# Mutating a nanobody against the tryptophan synthase alpha chain

The surface this nanobody covered on the tryptophan synthase alpha chain was a pocket with strands at its floor and loops and helices around its rim. Aromatic and other nonpolar side chains lined much of it, while the edge offered serines and charged groups.

Target sequence: MNRISQAFSRGKAFIPYITCGDPSLEVTEQLVYAMADAGADLIELGIPFSDPTAEGSVIQAASKRALDNGTTTDNIFKMVKKVRKNLGIPLIFMTYANVVFSYGTERFIKRAAELDMDGLILPDVPFEEKEDFAGMCRKYGLDLISMIAPTSEERISMIAEEAGGFIYCVSSLGVTGVRSNITTDIGHMISLVKKSRNIPCAVGFGISTPEQAAEMSRQCDGVIVGSAIVKLCGEYGKNCVPYIAEYVKKMKEAVQGIL

Starting nanobody: EVKLVESGGGLVQPGGSLRLSCAASGSIFIFEEMGWYRQTPGKQRDLVADIDIGGDTDYGDSVKGRFTISRDNTKNTVYLQMNSLKPEDTAVYYCYGLLFHILEYWGQGTQVTVSS

Predicted complex (target, then binder):
Amino acid sequence: MNRISQAFSRGKAFIPYITCGDPSLEVTEQLVYAMADAGADLIELGIPFSDPTAEGSVIQAASKRALDNGTTTDNIFKMVKKVRKNLGIPLIFMTYANVVFSYGTERFIKRAAELDMDGLILPDVPFEEKEDFAGMCRKYGLDLISMIAPTSEERISMIAEEAGGFIYCVSSLGVTGVRSNITTDIGHMISLVKKSRNIPCAVGFGISTPEQAAEMSRQCDGVIVGSAIVKLCGEYGKNCVPYIAEYVKKMKEAVQGIL
Amino acid sequence: EVKLVESGGGLVQPGGSLRLSCAASGSIFIFEEMGWYRQTPGKQRDLVADIDIGGDTDYGDSVKGRFTISRDNTKNTVYLQMNSLKPEDTAVYYCYGLLFHILEYWGQGTQVTVSS
């Protein structure tokens, strides 16, 4: 069982996201240790990219803070090397195809594997275009994480059969645009994935509170939280570590059923 | 492919009200966050309000207590009720949506002008 699969083997996983270098790589390193200690089962590490035409959003603000403080892909790699001396939980990068391409696709993936990263998420790369990255990930033993939304059973089966690590699940509007329960739609999609393949499924939207995490976790193998944690990084800056650790602790307790 | 289309902008007198709406099309995904930013010439876009899929909100300091954001997840639509409008609220208002933590979508903007 690889490390990603092990993260889901002892109950419902909690998976936080942070932007590397926000507010600094020193704080990011401390956050990784603190979140793991607080109960995180797998951590998504965002590699920042700034589009000069995009401004003002929580995610762009985090990326801008990181880039303004000198964060580069290479100094993120140095931080990961240091982290891996002390920590063995699964780590995955989340970033844009252009970041990987600009670094050199094989060079990026080879380096990530040498640093003992477990996976890569490229949310801007659709299933039909993933092979440029998937082949390199397989070559170096990195899981390219698949993203899936409610769709035909045949398409879900195709995606599930090629997936590695876990599947990142998202919700959708119904055919008529009317729906009664987002968690019911996700549960149905996950059942279709499991019909095709027994792979962990995690949900990465609509979850910011322990109550929301507990509700969604009944329908999935884990929950992923990004924006709520990034907002805390922006709000508390260099002082964010204890606030984020407490948040992660409460969220992990909720998915375990302690809330 | 994904489009955000704003409506409801226009000219209004100081103290008046407007309701903006923004509908997403071309996406089968429900946005994690939706919101509104505004921009005056020569300045960066400033947060007006955002709301996540669960209903948690955040507001810019200058609009707290006057503006209310809401969303309809069944229509993937976000609304901004703007009350007690002031001349300094004059700006282009942009709709914003977030998917998968890092994929951002923006509307083309709608003009709001507050003047007598």

Nobody measured binding here, and every structure and outcome below came from a computational prediction. Residues are numbered sequentially along each chain, not by an antibody scheme.

At the start, the binder's CDR3 loop reached into the pocket with F100, H101, I102 and L103. CDR1 lay along the target's loop from V170 to L173, and CDR2 sat near the target's F205. Each mutant was made from the best design so far and compared with it.

1. F100I with I102T was predicted to impair binding severely. The binder's F100 had rested against the target's P123, M147 and V170, while I102 nestled among Y17, I59, M94 and Y96. The mutant could not be placed reliably on the target. Trading a ring for a smaller side chain and adding a hydroxyl probably suited this greasy pocket poorly, though the two effects could not be separated.

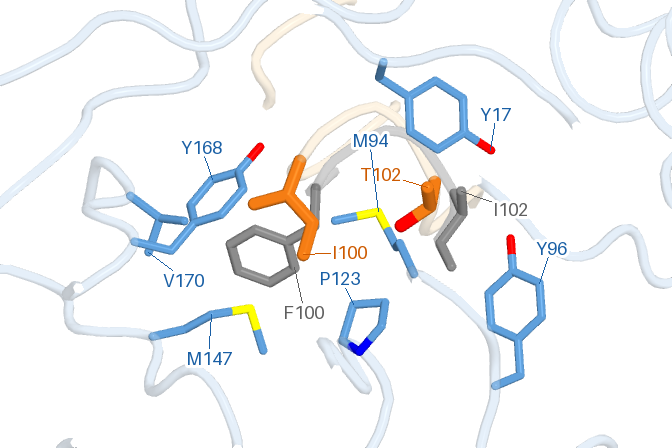
F100I and I102T near the target's Y17, M94, P123 and M147, with old side chains in gray, new ones in orange and target residues in blue. Dashes in these pictures mark polar contacts in a single prediction; the text goes by what most predictions agree on, which may be fewer bonds.

2. E32F was also predicted to impair binding sharply. The binder's E32, in CDR1, had lain against the target's F205. A second ring might seem a natural partner there, yet no dependable binding arrangement emerged, which hinted that the site needed something particular to glutamate's shape or charge.

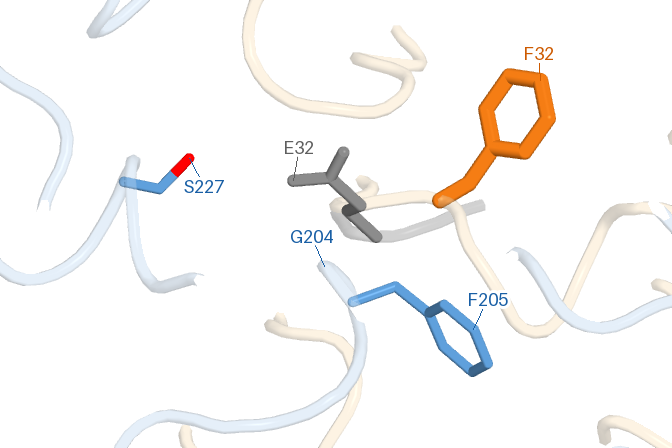
E32F, overlaid on the earlier design's pose, with the target's G204, F205 and S227.

3. I53A was predicted to improve binding, and it became the best design so far. In CDR2, isoleucine had touched the target's I182, F205 and G206, whereas alanine kept only F205. The binder's Y37 also lost its hydrogen bond to the backbone of the target's G56. These losses do not explain the gain, although a smaller side chain may have let the loop settle more easily.

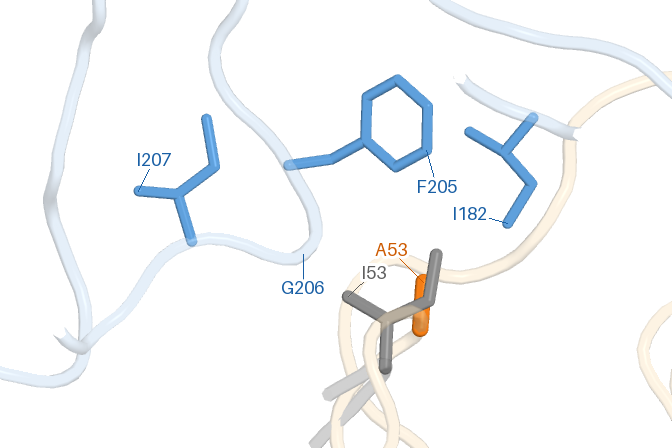
I53A beside the target's I182, F205 and G206.

4. D50P brought a large predicted impairment of binding. The binder's D50, in CDR2, had formed a salt bridge with the target's K231, and the mutant found no convincing placement. Proline removes the charge, but it also restricts the backbone and lacks an amide hydrogen, so it may have distorted the binder itself.

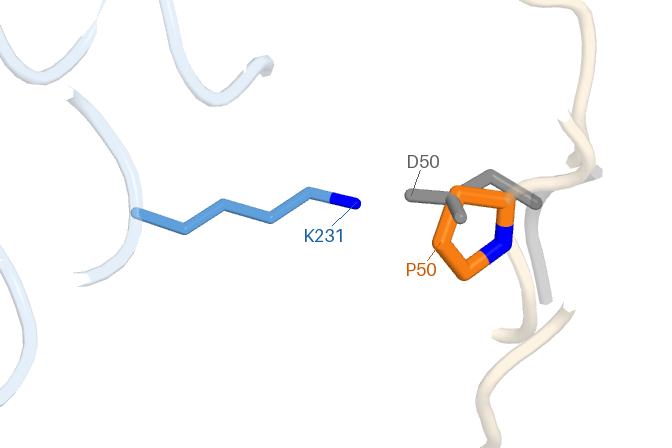
D50P, overlaid on the earlier design's pose, with the target's K231.

5. D50I was predicted to leave binding about the same and was not kept. The salt bridge to the target's K231 disappeared, and isoleucine made no consistent contact in its place. The binder's E33 lost its hydrogen bond to the target's S227, while its E104 gained contact with the target's I59. The bridge thus looked dispensable, pointing to backbone strain as proline's likelier problem.

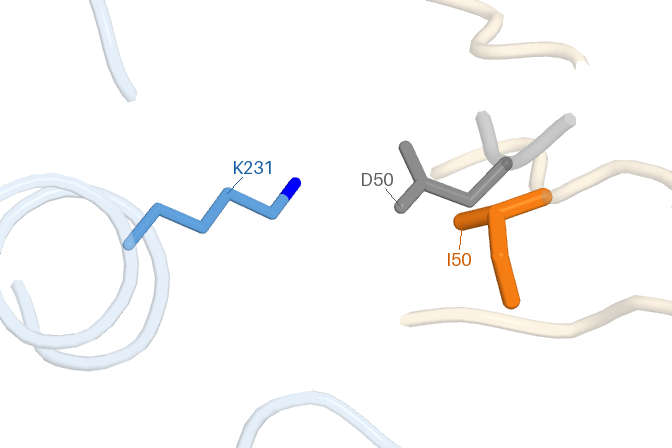
D50I and the target's K231.

6. F29W made little difference to predicted binding and was set aside. Phenylalanine at this CDR1 position had leaned on the target's A149 and V170. Tryptophan kept both and reached I148 too, so the patch apparently had room for a larger ring without rewarding it.

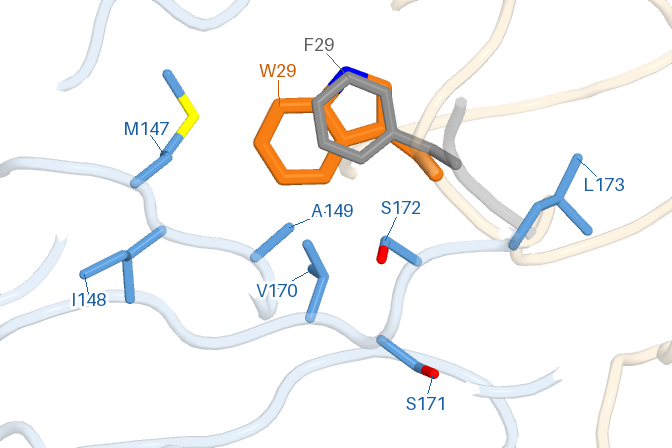
F29W by the target's I148, A149 and V170.

7. D56T was predicted to improve binding and joined I53A in the best design so far. At this CDR2 position, both aspartate and threonine hydrogen-bonded to the target's S208, and the binder's I30 gained contact with the target's S171. A neutral hydroxyl may have provided the same bond at a lower cost in shedding water than a charged group.

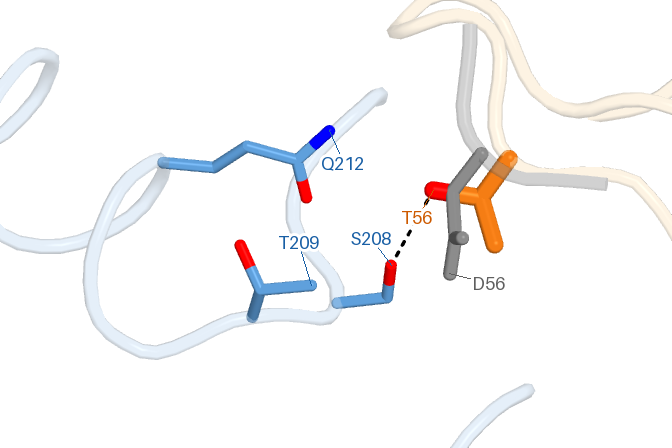
D56T near the target's S208, T209 and Q212.

8. Together, E32M and L98D were predicted to impair binding greatly. The binder's E32 had touched the target's F205, and its L98, in CDR3, had met the target's I59. The modelled complex became too uncertain to show new contacts. Losing the glutamate or putting a charge against nonpolar I59 could each have been responsible.

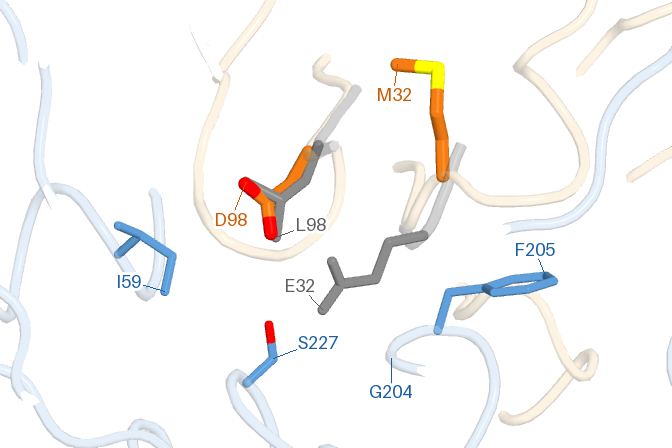
E32M and L98D, overlaid on the earlier design's pose, with the target's I59, F205 and S227.

9. S27N left predicted binding essentially unchanged and was dropped. This CDR1 serine had only grazed the target's L173, and asparagine found no lasting partner. The position seemed too peripheral for a polar swap to matter.

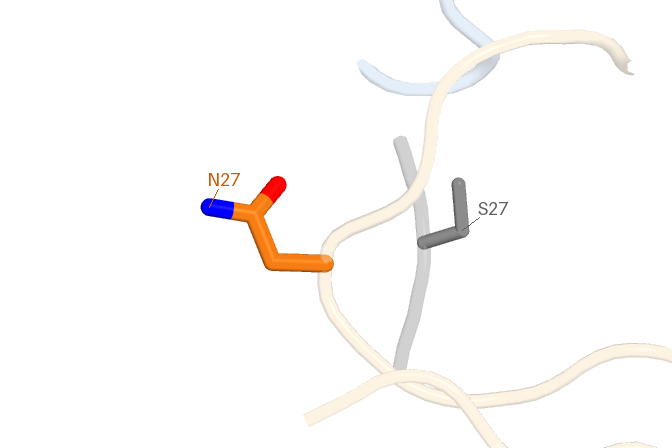
S27N, with no target residue close enough to be drawn.

10. I30F with H101G was predicted to impair binding heavily, leaving no trustworthy complex. The binder's I30 had lain along the target's S171, S172 and L173, with a backbone hydrogen bond to S171. Its H101 had sat among the target's Y17, M94, I224 and G226 and hydrogen-bonded to Y168. Glycine presumably left that space empty, but the bulkier ring at position 30 may also have contributed.

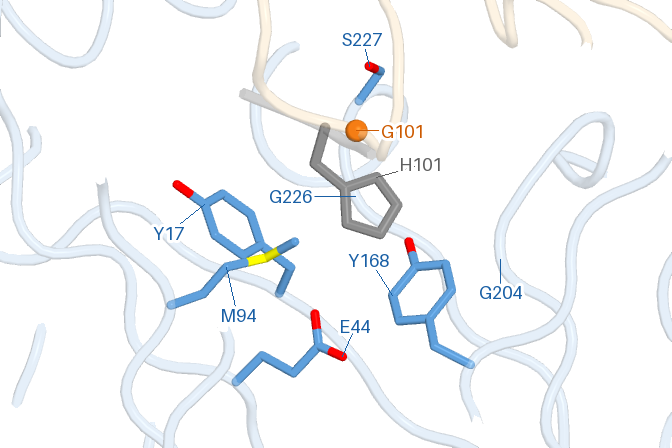
H101G, overlaid on the earlier design's pose, among the target's Y17, M94 and Y168.

11. With F29P and E33D, predicted binding held roughly level, and neither was kept. Proline still touched the target's A149 and V170. The shorter aspartate retained the hydrogen bond to the target's S227 but lost the salt bridge to K231. Elsewhere, the binder's E32 gained a hydrogen bond to the target's Y168 and its I102 met the target's I59, while its I28 lost a backbone bond to the target's L173. These shifts may have offset one another.

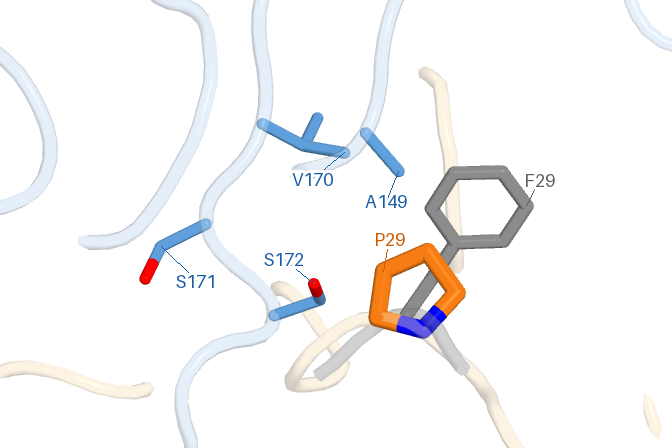
F29P beside the target's A149 and V170.

12. D52Q was predicted to be about neutral for binding and was not carried forward. Glutamine preserved the hydrogen bond that this CDR2 aspartate had made to the target's S208, and the binder's I30 picked up contact with the target's F205. The bond apparently did not require a charge.

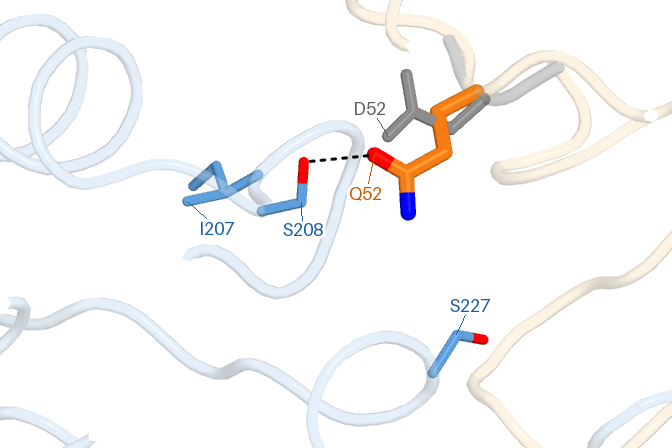
D52Q near the target's I207, S208 and S227.

13. For E32A, the prediction was a large impairment of binding. Glutamate had rested on the target's F205, and with alanine the binder had no credible position on the target. Since small and large nonpolar replacements had both fared badly, the acidic group probably mattered, although the F205 contact alone does not explain why.

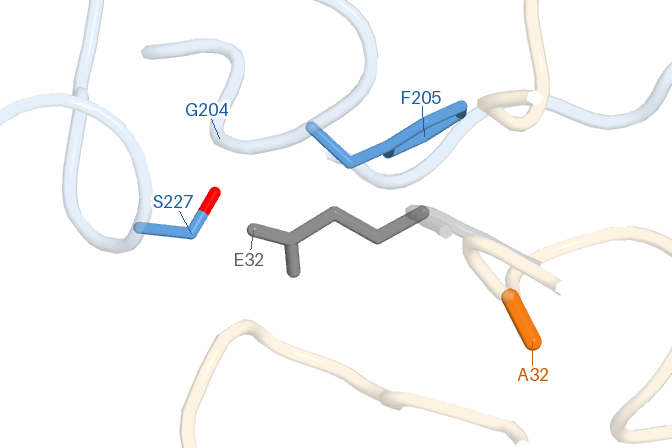
E32A, overlaid on the earlier design's pose, with the target's G204, F205 and S227.

14. D50G with L103K was predicted to impair binding markedly, and the mutant could not be positioned with any certainty. The binder's D50 had paired with the target's K231, and its L103 had fitted against the target's Y96, P123 and D124. Despite the nearby aspartate, lysine may have been a poor match for that partly nonpolar spot. Glycine could equally have loosened the binder's backbone.

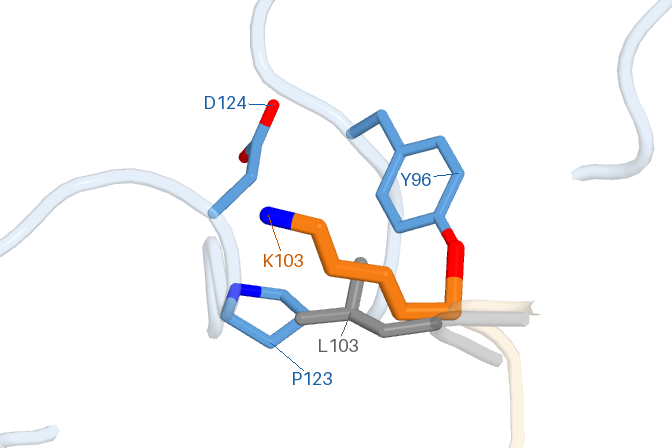
L103K by the target's Y96, P123 and D124.

15. Y96F had no clear effect on predicted binding and was left behind. The binder's Y96, at the base of CDR3, had touched the target's S57, and phenylalanine did likewise, suggesting that the hydroxyl added little. Contact with the target's F205 passed from the binder's E32 to its I30.

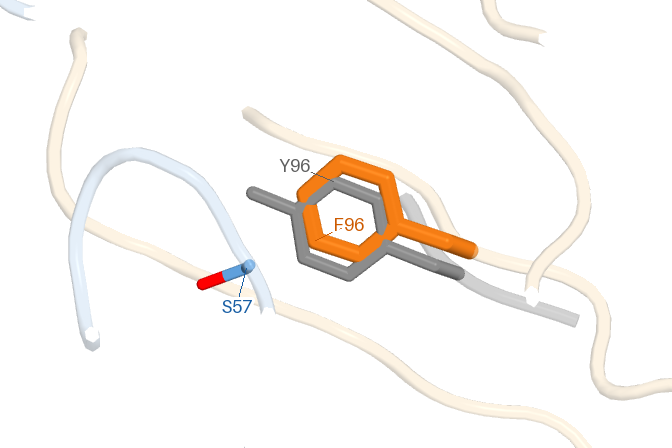
The binder's Y96F beside the target's S57.

16. D52N with Y96S was predicted to improve binding, and both were kept. The binder's N52 held the hydrogen bond to the target's S208 and added contact with G206, while its S96 no longer stayed in touch with the target. A short neutral amide may have fitted the rim better, or removing the ring may have eased crowding. Neither mutation was tested alone, so the credit could not be assigned.

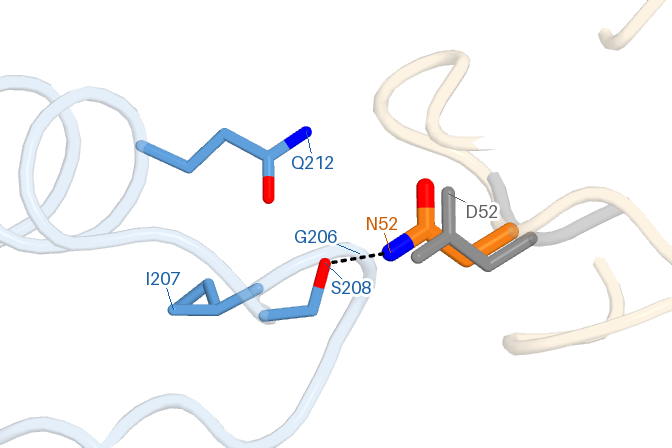
D52N near the target's G206, S208 and Q212.

The best design overall carried D52N, I53A, D56T and Y96S. It was predicted to bind far better than the starting nanobody, with moderate confidence in the modelled interface.

Final nanobody: EVKLVESGGGLVQPGGSLRLSCAASGSIFIFEEMGWYRQTPGKQRDLVADINAGGTTDYGDSVKGRFTISRDNTKNTVYLQMNSLKPEDTAVYYCSGLLFHILEYWGQGTQVTVSS

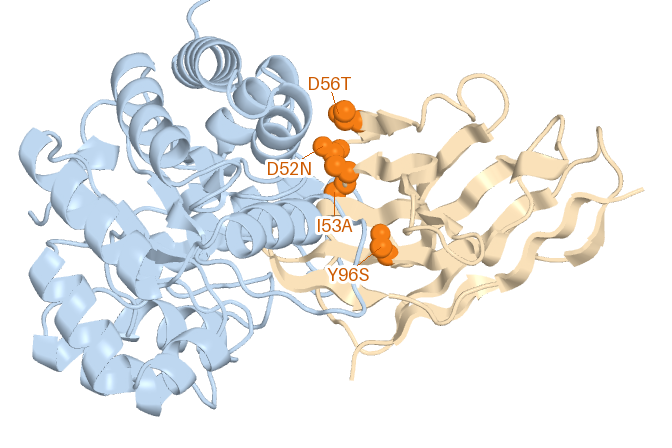
The final complex, with the target in pale blue, the binder in pale orange and the side chains that differ from the start as orange spheres.

For this target, the predictions favored keeping the binder's CDR3 core: nonpolar F100, I102 and L103 in the pocket, H101 bonded to the target's Y168, and L98 against the target's I59. They also favored keeping the binder's I30 along the target's S171 to L173. All of these were changed only in pairs, so their individual importance remained uncertain. The case for glutamate at binder position 32 was more direct, while position 29 accepted quite different nonpolar side chains.

The predicted gains centered on CDR2, with a small side chain at binder position 53 against the target's F205 and a neutral hydrogen-bonding one at 56 facing the target's S208. Asparagine at binder position 52 and serine at 96 were favored as a pair. Salt bridges from the binder's D50 and E33 to the target's K231 each seemed expendable. The predictions argued against nonpolar replacements for the binder's E32, against proline at its position 50 and, more tentatively, against shrinking the CDR3 core or making it more polar.